A nanobody against the RNase III domain of Mesoplasma florum ribonuclease 3

The surface in question is a mostly nonpolar patch on the helices of an RNase III domain, edged by charged side chains and a polar loop. The target is ribonuclease 3 from Mesoplasma florum, a member of a family of enzymes that cut double-stranded RNA. The binder is a nanobody, a single antibody domain that reaches its target mainly through three loops, CDR1, CDR2 and CDR3. Structures and outcomes here are all computed, not measured: they are likely, but no experiment has verified them.

Target sequence: MHEFFENFGIKINDSKIFSTALTHNSYANETKTKETYQRLEFLGDAVLQMYVSKFLYLNFTNAPEGKLTKTRSDIVRQETLSEIAKMIDLGKIIRLGQGEIKSKGYEKPSILSDVYEAVTAAIYLDQT
Starting nanobody, the first parent sequence: QVQLQESGGGLVQAGGSLRLSCAASGSISGFFYLTWYRQAPGKQREWVATMFVRDILLYASSVEGRFTLSRDNAKNTVYLQMNSLKPEDTAVYYCNLDWRGREYWGQGTQVTVSS

Predicted starting complex, target first:
């Protein structure tokens, strides 16, 4: 966990929130862990929308608002977020139950996308 | 370490076409975004077009409909097809790559559009 985030220049201050962001329901059910990534995913969607909006606004001043809105929509969606998550090997650090591991949950687009958003929220809360 | 090389610039008459290439020394399958900028003499560098992951494309209003981004992963190259060129498109064109949060620049290629 710590090594993964250090490779991207992120120093973890609160490791518990990152562990929560990486915890799928299948793992929590098997280990009786109560905290999973769903609430962080909820926050992370809003955080990611805001950061992508800021990035597009600041860097693409000659693009009309409608194109910026469309581009944000295309970036902040399951297909895109799961591809980004695969590029950074996020699936390797997700905590999954044994059944979910057997079904290759670490490669499932829905899980990868959800965890990407949850990790976004964890970084936001830990770095503020 | 990624090195970028632009090519395909030159002199062309107004209304003509050119295809610029941005070739990378390594795989570009993992880039977050690749951007073309241009800089005319005496002007600030301006954004032209960007390719994001999943080939999500964004163009400046001044070039939309005339310029098209594409890529060839086998050649580690991104192309900027420039059609219906205008004298106002005259500039040095630079490619910029963000690969896993690291920024790389090419040295530029000159495009000159005569009236």
């Amino acid at each position: 966990m710590h090594e993964f985030f250090e490779n991207f220049g992120i120093k973890i201050n609160d490791s518990k929130i990152f562990s929560t962001a990486l915890t799928h329901n299948s793992y929590a059910n098997e280990t009786k862990t109560k905290e999973t990534y769903q609430r962080l995913e909820f926050l992370g969607d809003a955080v990611l929308q805001m950061y992508v909006s800021k990035f597009l606004y600041l860097n693409f001043t000659n693009a009309p608002e409608g194109k910026l809105t469309k581009t944000r929509s295309d970036i902040v969606r399951q297909e895109t977020l799961s591809e980004i998550a695969k590029m950074i090997d996020l699936g390797k650090i997700i905590r999954l139950g044994q059944g979910e591991i057997k079904s290759k949950g670490y490669e499932k687009p829905s899980i990868l996308s959800d965890v990407y958003e949850a990790v976004t929220a964890a970084i936001y809360l830990d770095q503020t | 370490q990624v090195q970028l090389q632009e090519s395909g610039g030159g002199l062309v008459q107004a209304g003509g076409s050119l295809r610029l290439s941005c070739a990378a020394s390594g795989s570009i399958s993992g880039f977050f975004y690749l951007t073309w900028y241009r800089q005319a003499p005496g002007k600030q560098r301006e954004w032209v077009a960007t390719m994001f992951v999943r080939d999500i494309l964004l163009y400046a209003s001044s070039v939309e409909g005339r310029f098209t981004l594409s890529r060839d992963n086998a050649k580690n190259t991104v192309y900027l097809q420039m059609n219906s060129l205008k004298p106002e498109d005259t500039a040095v064109y630079y490619c910029n790559l963000d690969w896993r949060g690291r920024e790389y620049w090419g040295q530029g290629t000159q495009v000159t559009v005569s009236s």

Residues are numbered sequentially along each chain, not by an antibody scheme. In the starting model, CDR2 covers the middle of the patch. The nanobody's F52 lies against the target's F55, L56, F60, T71 and I75, while I56 and L58 extend this nonpolar contact. R54 reaches the polar edge at E79 and T80, and V53 meets I84. From CDR1, Y33 touches F55 and F32 touches M87. In CDR3, R100 touches F8. The framework residues W47, S61 and E64 meet the loop around N62 and nearby K67.

The first round combines G30T, Y33W and F52S. In the parent sequence, G30 only grazes the target's M87, Y33 rests on F55, and F52 holds the central nonpolar contact. The modelled interface deteriorates sharply, and the parent sequence stays as it is. The model gives no reliable placement for the variant, so its contacts cannot be read. One likely factor is F52S, which puts a small polar side chain where a large nonpolar one had met F55, F60 and I75.

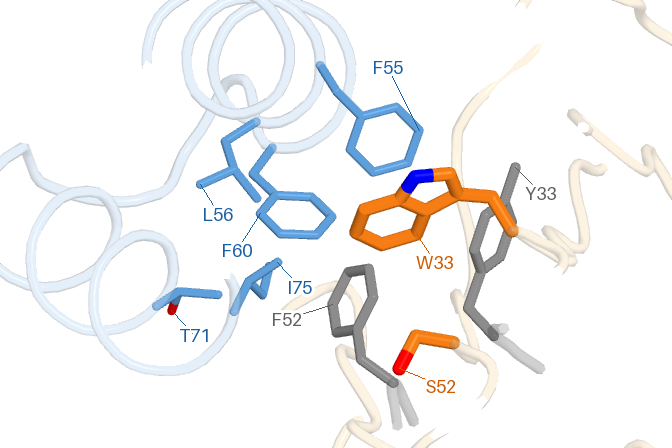
Y33W and F52S near the target's F55, L56, F60, T71 and I75, with the old side chains gray, the new ones orange and the target's residues blue. Dashes in these pictures mark polar contacts in a single prediction; the text follows the consensus of the predictions, so the two can differ.

The next round pairs F31P with F32Y in CDR1. F31 makes only slight contact with the target's M87, whereas F32 sits firmly against it. The double mutant is a better predicted binder and becomes the parent sequence, carrying P31 and Y32. P31 now contacts I84, M87 and I88, while Y32 has no lasting contact and S61 loses a backbone bond with N62. A compact, nonpolar proline probably suits this nonpolar spot, though the two mutations are not tested apart.

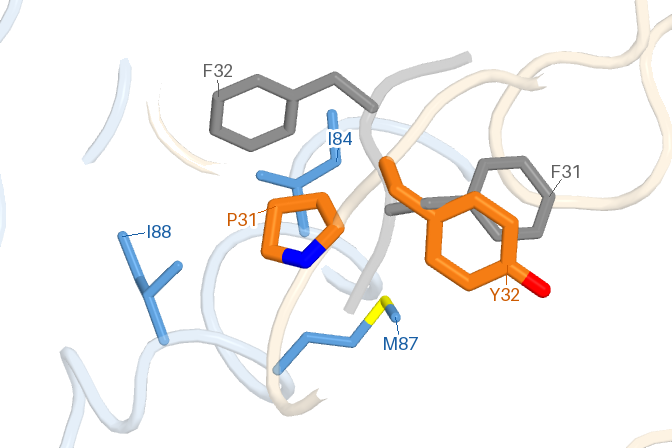
F31P and F32Y near the target's I84, M87 and I88, with the old binder laid onto the new pose.

Three CDR2 mutations follow: V53K, R54N and L58E. V53 touches the target's I84, R54 lies along E79, T80 and E83 with a hydrogen bond to T80, and L58 covers F60 and K67. Together they are predicted to impair binding severely, so none is kept. The variant has no dependable modelled position. A plausible cause is that two nonpolar side chains, which had met I84 and F60, become charged.

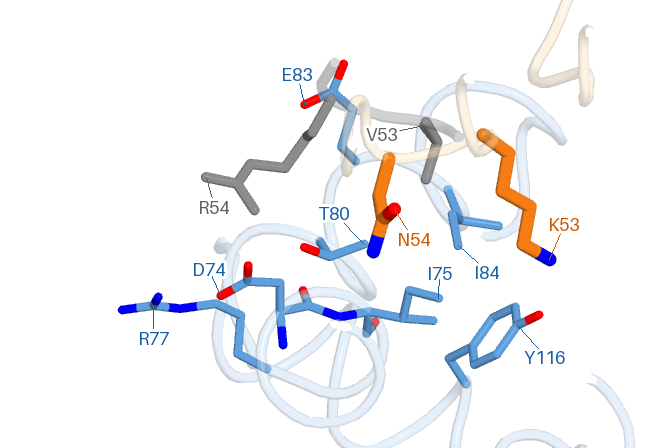
V53K and R54N near the target's D74, I75, R77, T80, E83, I84 and Y116, with the variant laid onto the earlier pose.

The next round tries F52Y with L58F. F52 still contacts the target's F55, F60, T71 and I75, and L58 still meets F60 and K67. The pair is a far poorer predicted binder, and the parent sequence is retained. Again the model cannot place the nanobody with confidence. Tyrosine keeps the aromatic ring but brings a polar hydroxyl into a largely nonpolar site, which may be part of the trouble.

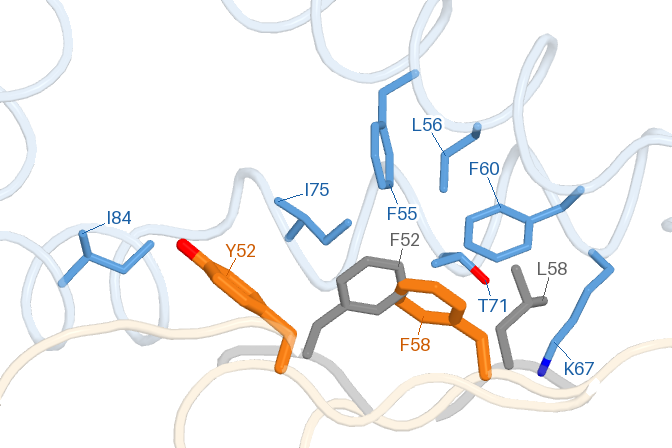
F52Y and L58F near the target's F55, L56, F60, K67, T71, I75 and I84.

Mutations now span all three loops: Y33S, F52L, D98I and R100D. Y33 touches the target's F55, F52 fills its usual place among F55, F60, T71 and I75, D98 has no lasting contact, and R100 only brushes N7 and F8. The modelled interface improves, and all four mutations enter the parent sequence. The nanobody shifts on the target. S33 and I98 now meet M87, and the backbone of D100 bonds with that of M87, although its acidic side chain lies near the like-charged D89. L52 keeps only a light touch on I75. The new nonpolar contact between I98 and M87 may help, but the four mutations cannot be ranked against one another.

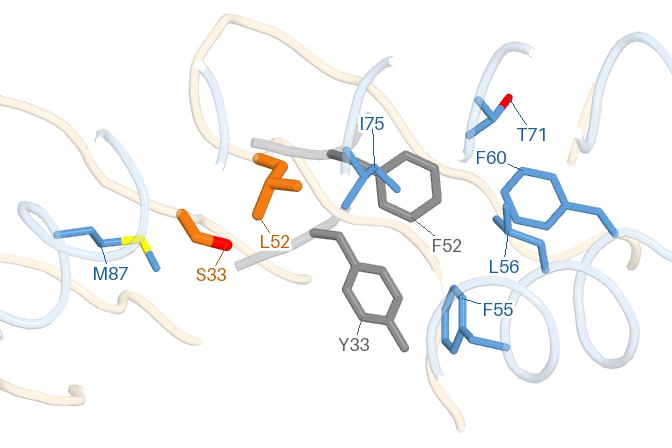
Y33S and F52L near the target's F55, L56, F60, T71, I75 and M87.

The following round joins S33I to V53R. S33 rests on the target's M87, and V53 on E83 and M87. Predicted binding falls steeply, and both mutations are dropped. The model finds no trustworthy pose. Arginine could in principle pair with E83, but it also replaces a nonpolar contact with M87 by a charged side chain, a possible reason for the loss.

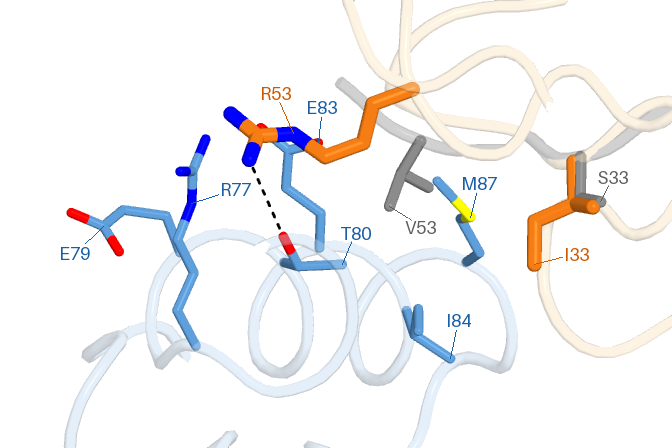
S33I and V53R near the target's R77, E79, T80, E83, I84 and M87.

I56W, L58I and D100E are tested together next. I56 contacts the target's D74 and I75, L58 contacts F60 and I75, and D100 makes its backbone bond with M87 while sitting near D89. The triple mutant is a much poorer predicted binder, leaving the parent sequence unchanged. W56 meets T71 and I75 but gives up D74, I58 turns to F55 and F60, and E100 keeps the backbone bond. V53 gains I84, but W47 loses F60 and S61 loses its hydrogen bond to T61. Tryptophan's bulk may disturb the packing that isoleucine allowed.

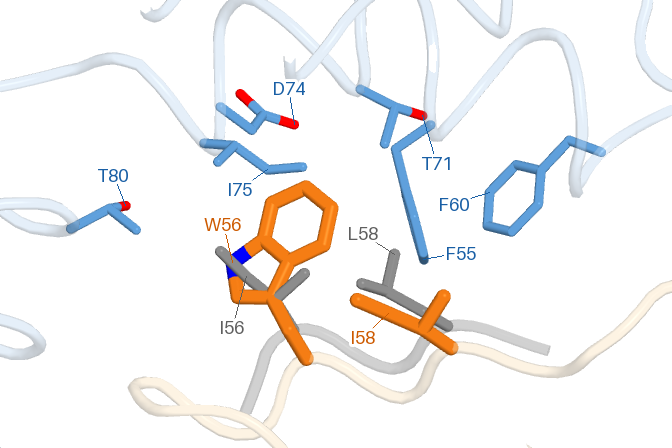
I56W and L58I near the target's F55, F60, T71, D74, I75 and T80.

Another CDR2 set is R54H, I56M and Y59F. R54 contacts the target's E79, T80 and E83 and hydrogen-bonds to T80, despite lying near the like-charged R77. I56 meets D74 and I75, and Y59 grazes N59 and F60. Predicted binding is essentially unchanged, and the parent sequence stands. H54 keeps E79 and E83 but loses T80, M56 keeps only D74, and F59 still grazes F60. P31 loses E83, while V53 gains I84 and the S61 side chain bonds to the backbone of T61 and N62. These gains and losses may roughly cancel.

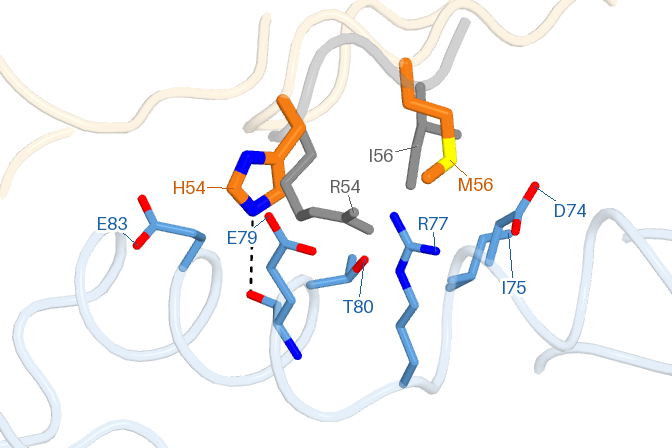
R54H and I56M near the target's D74, I75, R77, E79, T80 and E83.

L52F and R54E come next. L52 only skims the target's I75, and R54 has the polar contacts just described. The modelled interface becomes far weaker, so neither mutation is carried forward. F52 now packs against I84. E54 forms a salt bridge with R77 but loses E79 and T80, and it lies close to E83. Repulsion between these two negative charges is a likely contributor, even with R77 satisfied.

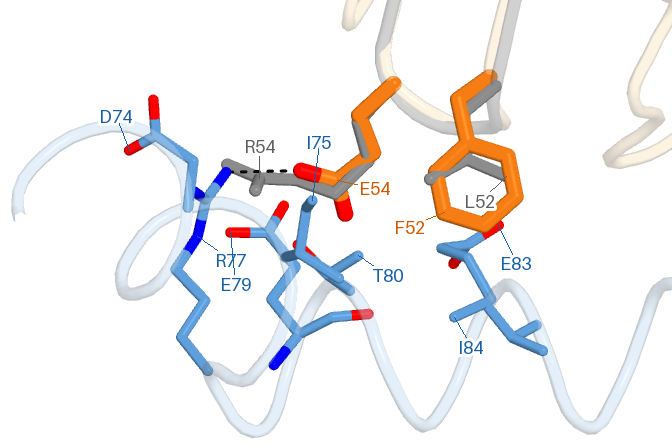
L52F and R54E near the target's D74, I75, R77, E79, T80, E83 and I84.

The next round changes four positions: Y32V, I56L, L58W and I98L. Y32 barely reaches the target's M87, I56 meets D74 and I75, L58 meets F60 and I75, and I98 rests on M87. This combination is predicted to impair binding greatly, and the parent sequence remains. No firm pose emerges. All four new side chains are largely nonpolar, so polarity is an unlikely culprit; the extra bulk of W58 is one candidate.

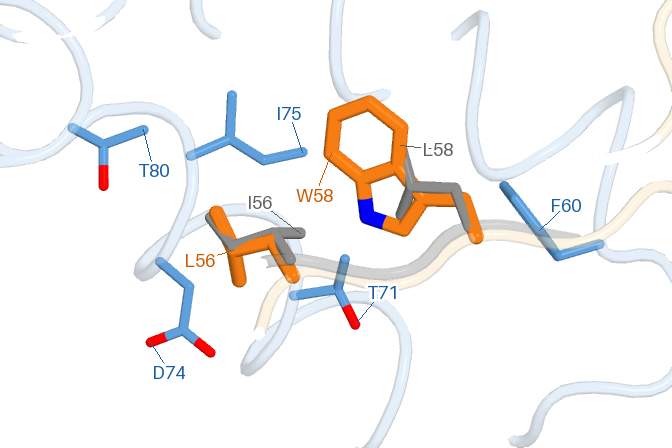
I56L and L58W near the target's F60, T71, D74, I75 and T80.

L57K and W99V are then tried together. L57 has no lasting contact with the target, and W99 only grazes M87. The double mutant is about as good a predicted binder as its parent, which is kept. K57 still touches nothing lasting and V99 still grazes M87, while D100 is no longer noted as close to D89. Both sites seem to tolerate change because neither side chain carries much of the interface.

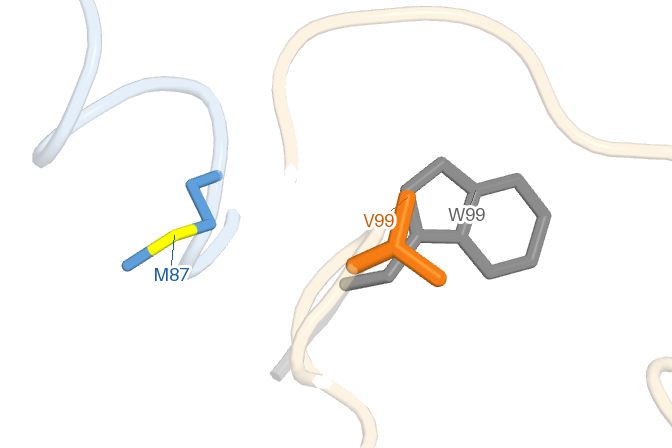
W99V near the target's M87.

Next come L58F, Y59E, D100V and G101F. L58 covers the target's F60 and I75, and Y59 grazes N59 and F60. D100 and G101 each form a backbone bond with M87. The modelled interface deteriorates badly, and the parent sequence is not replaced. The nanobody shifts: F58 spreads over F60, A63, K67 and T71, and F101 contacts F8, I84 and I88. V100 touches M87, and the backbone of E59 bonds to N62. P31 gains I84 while T50 and L52 gain F60, but P31 loses K86, S33 loses M87 and W47 loses F55. The extra nonpolar contact perhaps does not repay the lost backbone bonds with M87.

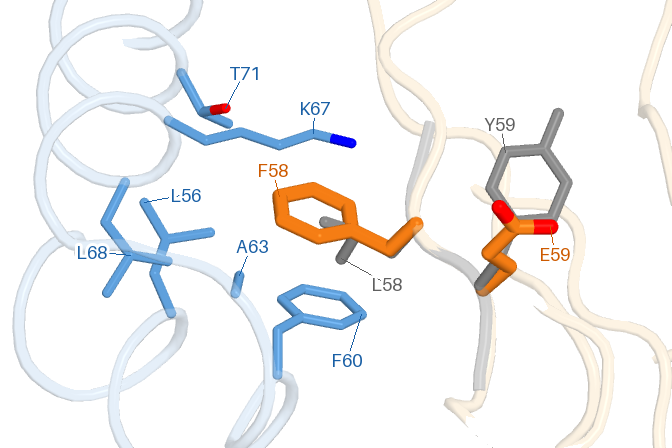
L58F and Y59E near the target's L56, F60, A63, K67, L68 and T71, with the old binder laid onto the new pose.

A CDR3 pair follows, I98M and G101D. I98 packs against the target's M87, and G101 bonds to it backbone to backbone. Predicted binding drops heavily, and the pair is set aside. The model offers no reliable pose. D101 adds a second negative charge beside D100, which already lies near the target's D89, so repulsion is one possible explanation.

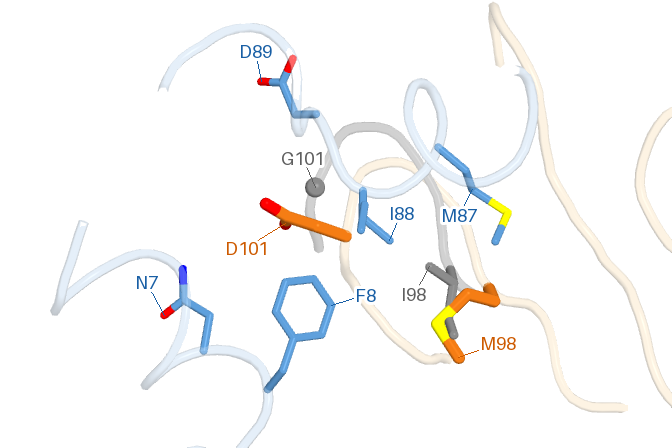
I98M and G101D near the target's N7, F8, M87, I88 and D89.

Four mutations are made next: Y32W, I56M, I98Q and W99Y. Y32 and W99 only graze the target's M87, I56 meets D74 and I75, and I98 rests on M87. The result is a poorer predicted binder, though not drastically so, and the parent sequence holds. Every one of these contacts persists, so the contacts do not explain the loss. Polar glutamine may simply suit M87 less well than isoleucine does.

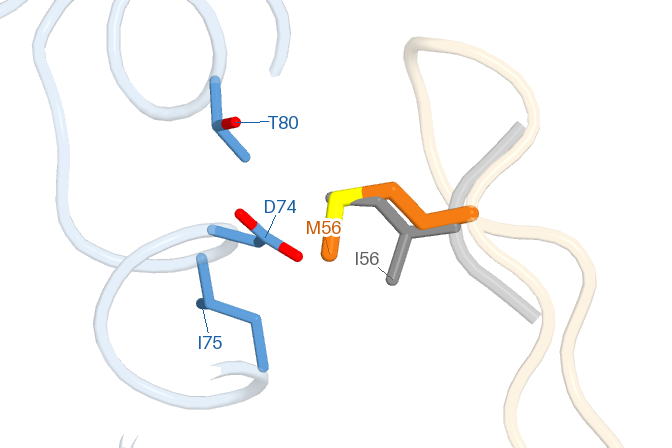
I56M near the target's D74, I75 and T80.

P31S and D100S form the next pair. P31 contacts the target's E83, K86 and M87, while D100 keeps its backbone bond with M87 close to D89. The modelled interface neither gains nor loses appreciably, and the parent sequence keeps P31 and D100. S31 loses K86 but hydrogen-bonds to E83, and S100 retains the bond with M87. Since that bond involves only backbone, a small polar side chain can probably replace aspartate without breaking it.

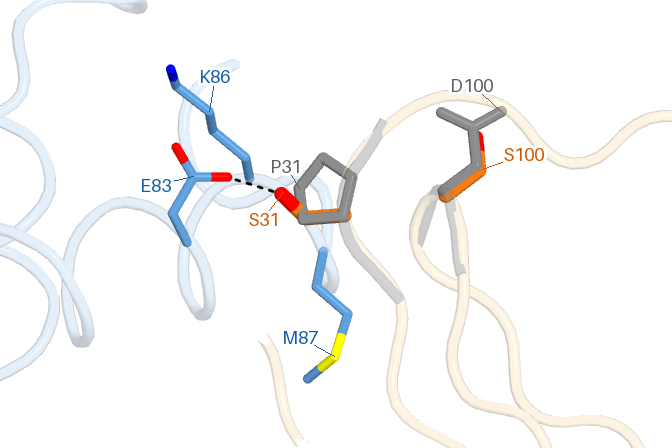
P31S and D100S near the target's E83, K86 and M87.

G30S, Y59N and W99V are combined next. G30 has no lasting contact, Y59 grazes the target's N59 and F60, and W99 grazes M87. The triple mutant is predicted to improve binding and becomes the parent sequence, with S30, N59 and V99. The mutated residues touch the target just as before. Elsewhere, L58 gains F55 and S61 packs against the target's N59, its backbone bonding there in a new way, while P31 loses M87 and W47 loses F60. These modest exchanges do not clearly explain the gain, and no single mutation can claim it.

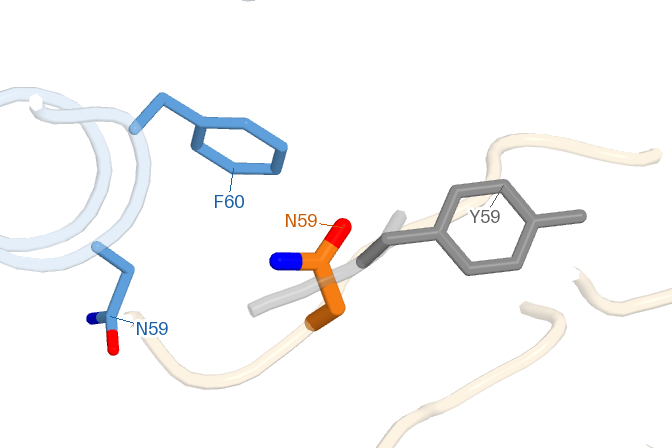
Y59N near the target's N59 and F60.

V53I, R54G and I98G are introduced together. V53 meets the target's E83 and M87, and I98 meets M87. R54 now has a salt bridge with E79 as well as its contacts with T80 and E83. Their combined effect is a drastic predicted loss, and the parent sequence is unaltered. The model cannot settle the variant's position. Glycine at 54 and 98 removes two side chains that had made contact, a likely source of much of the damage.

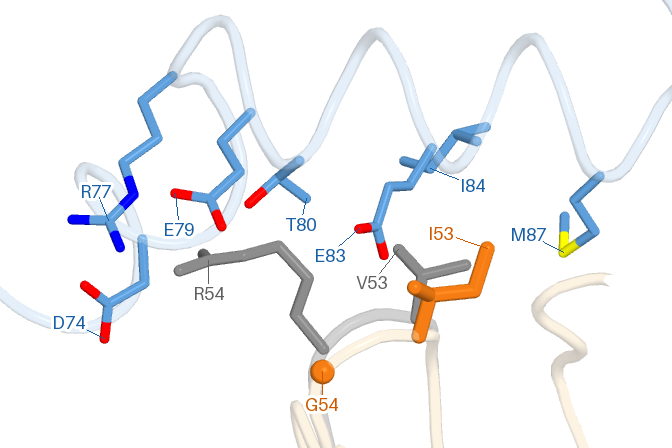
V53I and R54G near the target's D74, R77, E79, T80, E83, I84 and M87, with the variant laid onto the earlier pose.

R54N is next paired with D100L. R54 holds E79, T80 and E83 on the target, and D100 bonds through its backbone with M87. The pair is a far poorer predicted binder, and neither mutation is adopted. The nanobody shifts, and L100 lands among F5, F8, I10, I88, Y116 and I123. V2 and S27 reach F8, with S27 also bonding to the backbone of N7. However, N54 keeps only T80, P31 loses E83 and K86, and S33 loses M87. Uncharged asparagine cannot replace arginine's attraction to E79 and E83, which may outweigh the new nonpolar contacts.

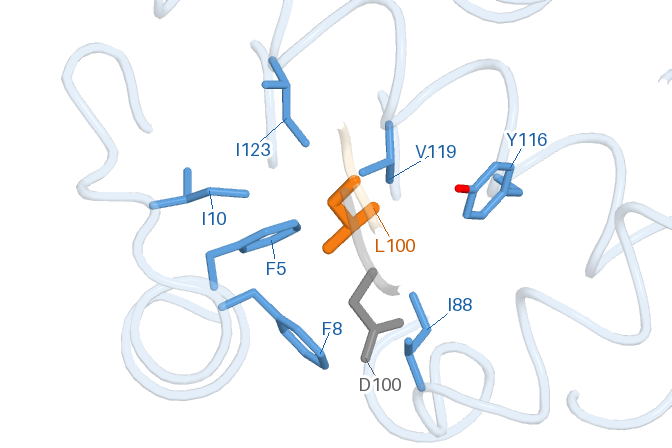
D100L near the target's F5, F8, I10, I88, Y116, V119 and I123, with the old binder laid onto the new pose.

The best design overall is therefore the parent sequence set by G30S, Y59N and W99V, which also carries P31, Y32, S33, L52, I98 and D100. It is a far better predicted binder than the starting nanobody.

Final nanobody: QVQLQESGGGLVQAGGSLRLSCAASGSISSPYSLTWYRQAPGKQREWVATMLVRDILLNASSVEGRFTLSRDNAKNTVYLQMNSLKPEDTAVYYCNLIVDGREYWGQGTQVTVSS

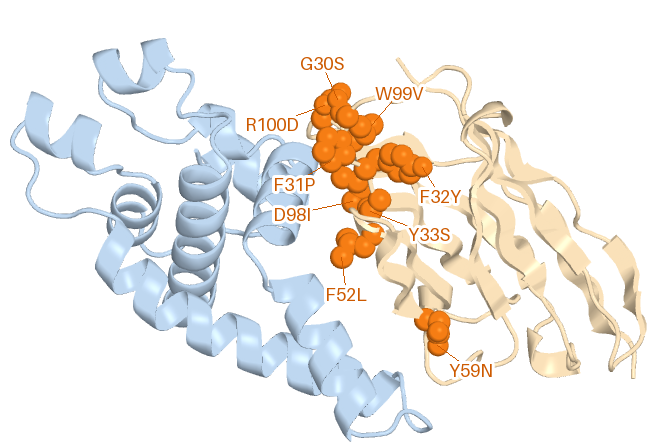
The whole final complex, with the target pale blue, the binder pale orange and the side chains that differ from the start shown as orange spheres.

The predictions favor a binder that matches this target's nonpolar patch while respecting its charged edge. In the middle, the nanobody's I56 and L58 cover D74, I75, F55 and F60. Medium-sized nonpolar side chains look best here: every set that replaces L58 fares far worse, while methionine at 56 appears once without loss and once in a poorer set. Position 52 appears to want a nonpolar side chain, with leucine in the final design; serine and tyrosine occur only in failing sets.

At the charged edge, position 54 needs a side chain that can engage E79, T80 and E83. Arginine does this, and histidine is tolerated in one set, whereas asparagine, glutamate and glycine all accompany large losses. Beside it, valine at 53 is the safe choice, since lysine, arginine and even isoleucine appear only in failing combinations.

Around M87, the favored pattern is a small residue at 33, isoleucine at 98, and backbone bonds from 100 and 101. Aspartate or serine works at 100, while valine, leucine and glutamate come with heavy losses. Glycine is best left at 101. Position 31 accepts proline or serine. Positions 57, 59 and 99 make little contact and tolerate some changes, though glutamate at 59 and tyrosine at 99 appear only in poorer sets.

What to avoid is charge on the nonpolar patch, added negative charge near E83 or D89, and oversized side chains where I56 and L58 sit. Because most mutations were tested in groups, these lessons describe patterns in the predictions, not the proven effect of any single residue.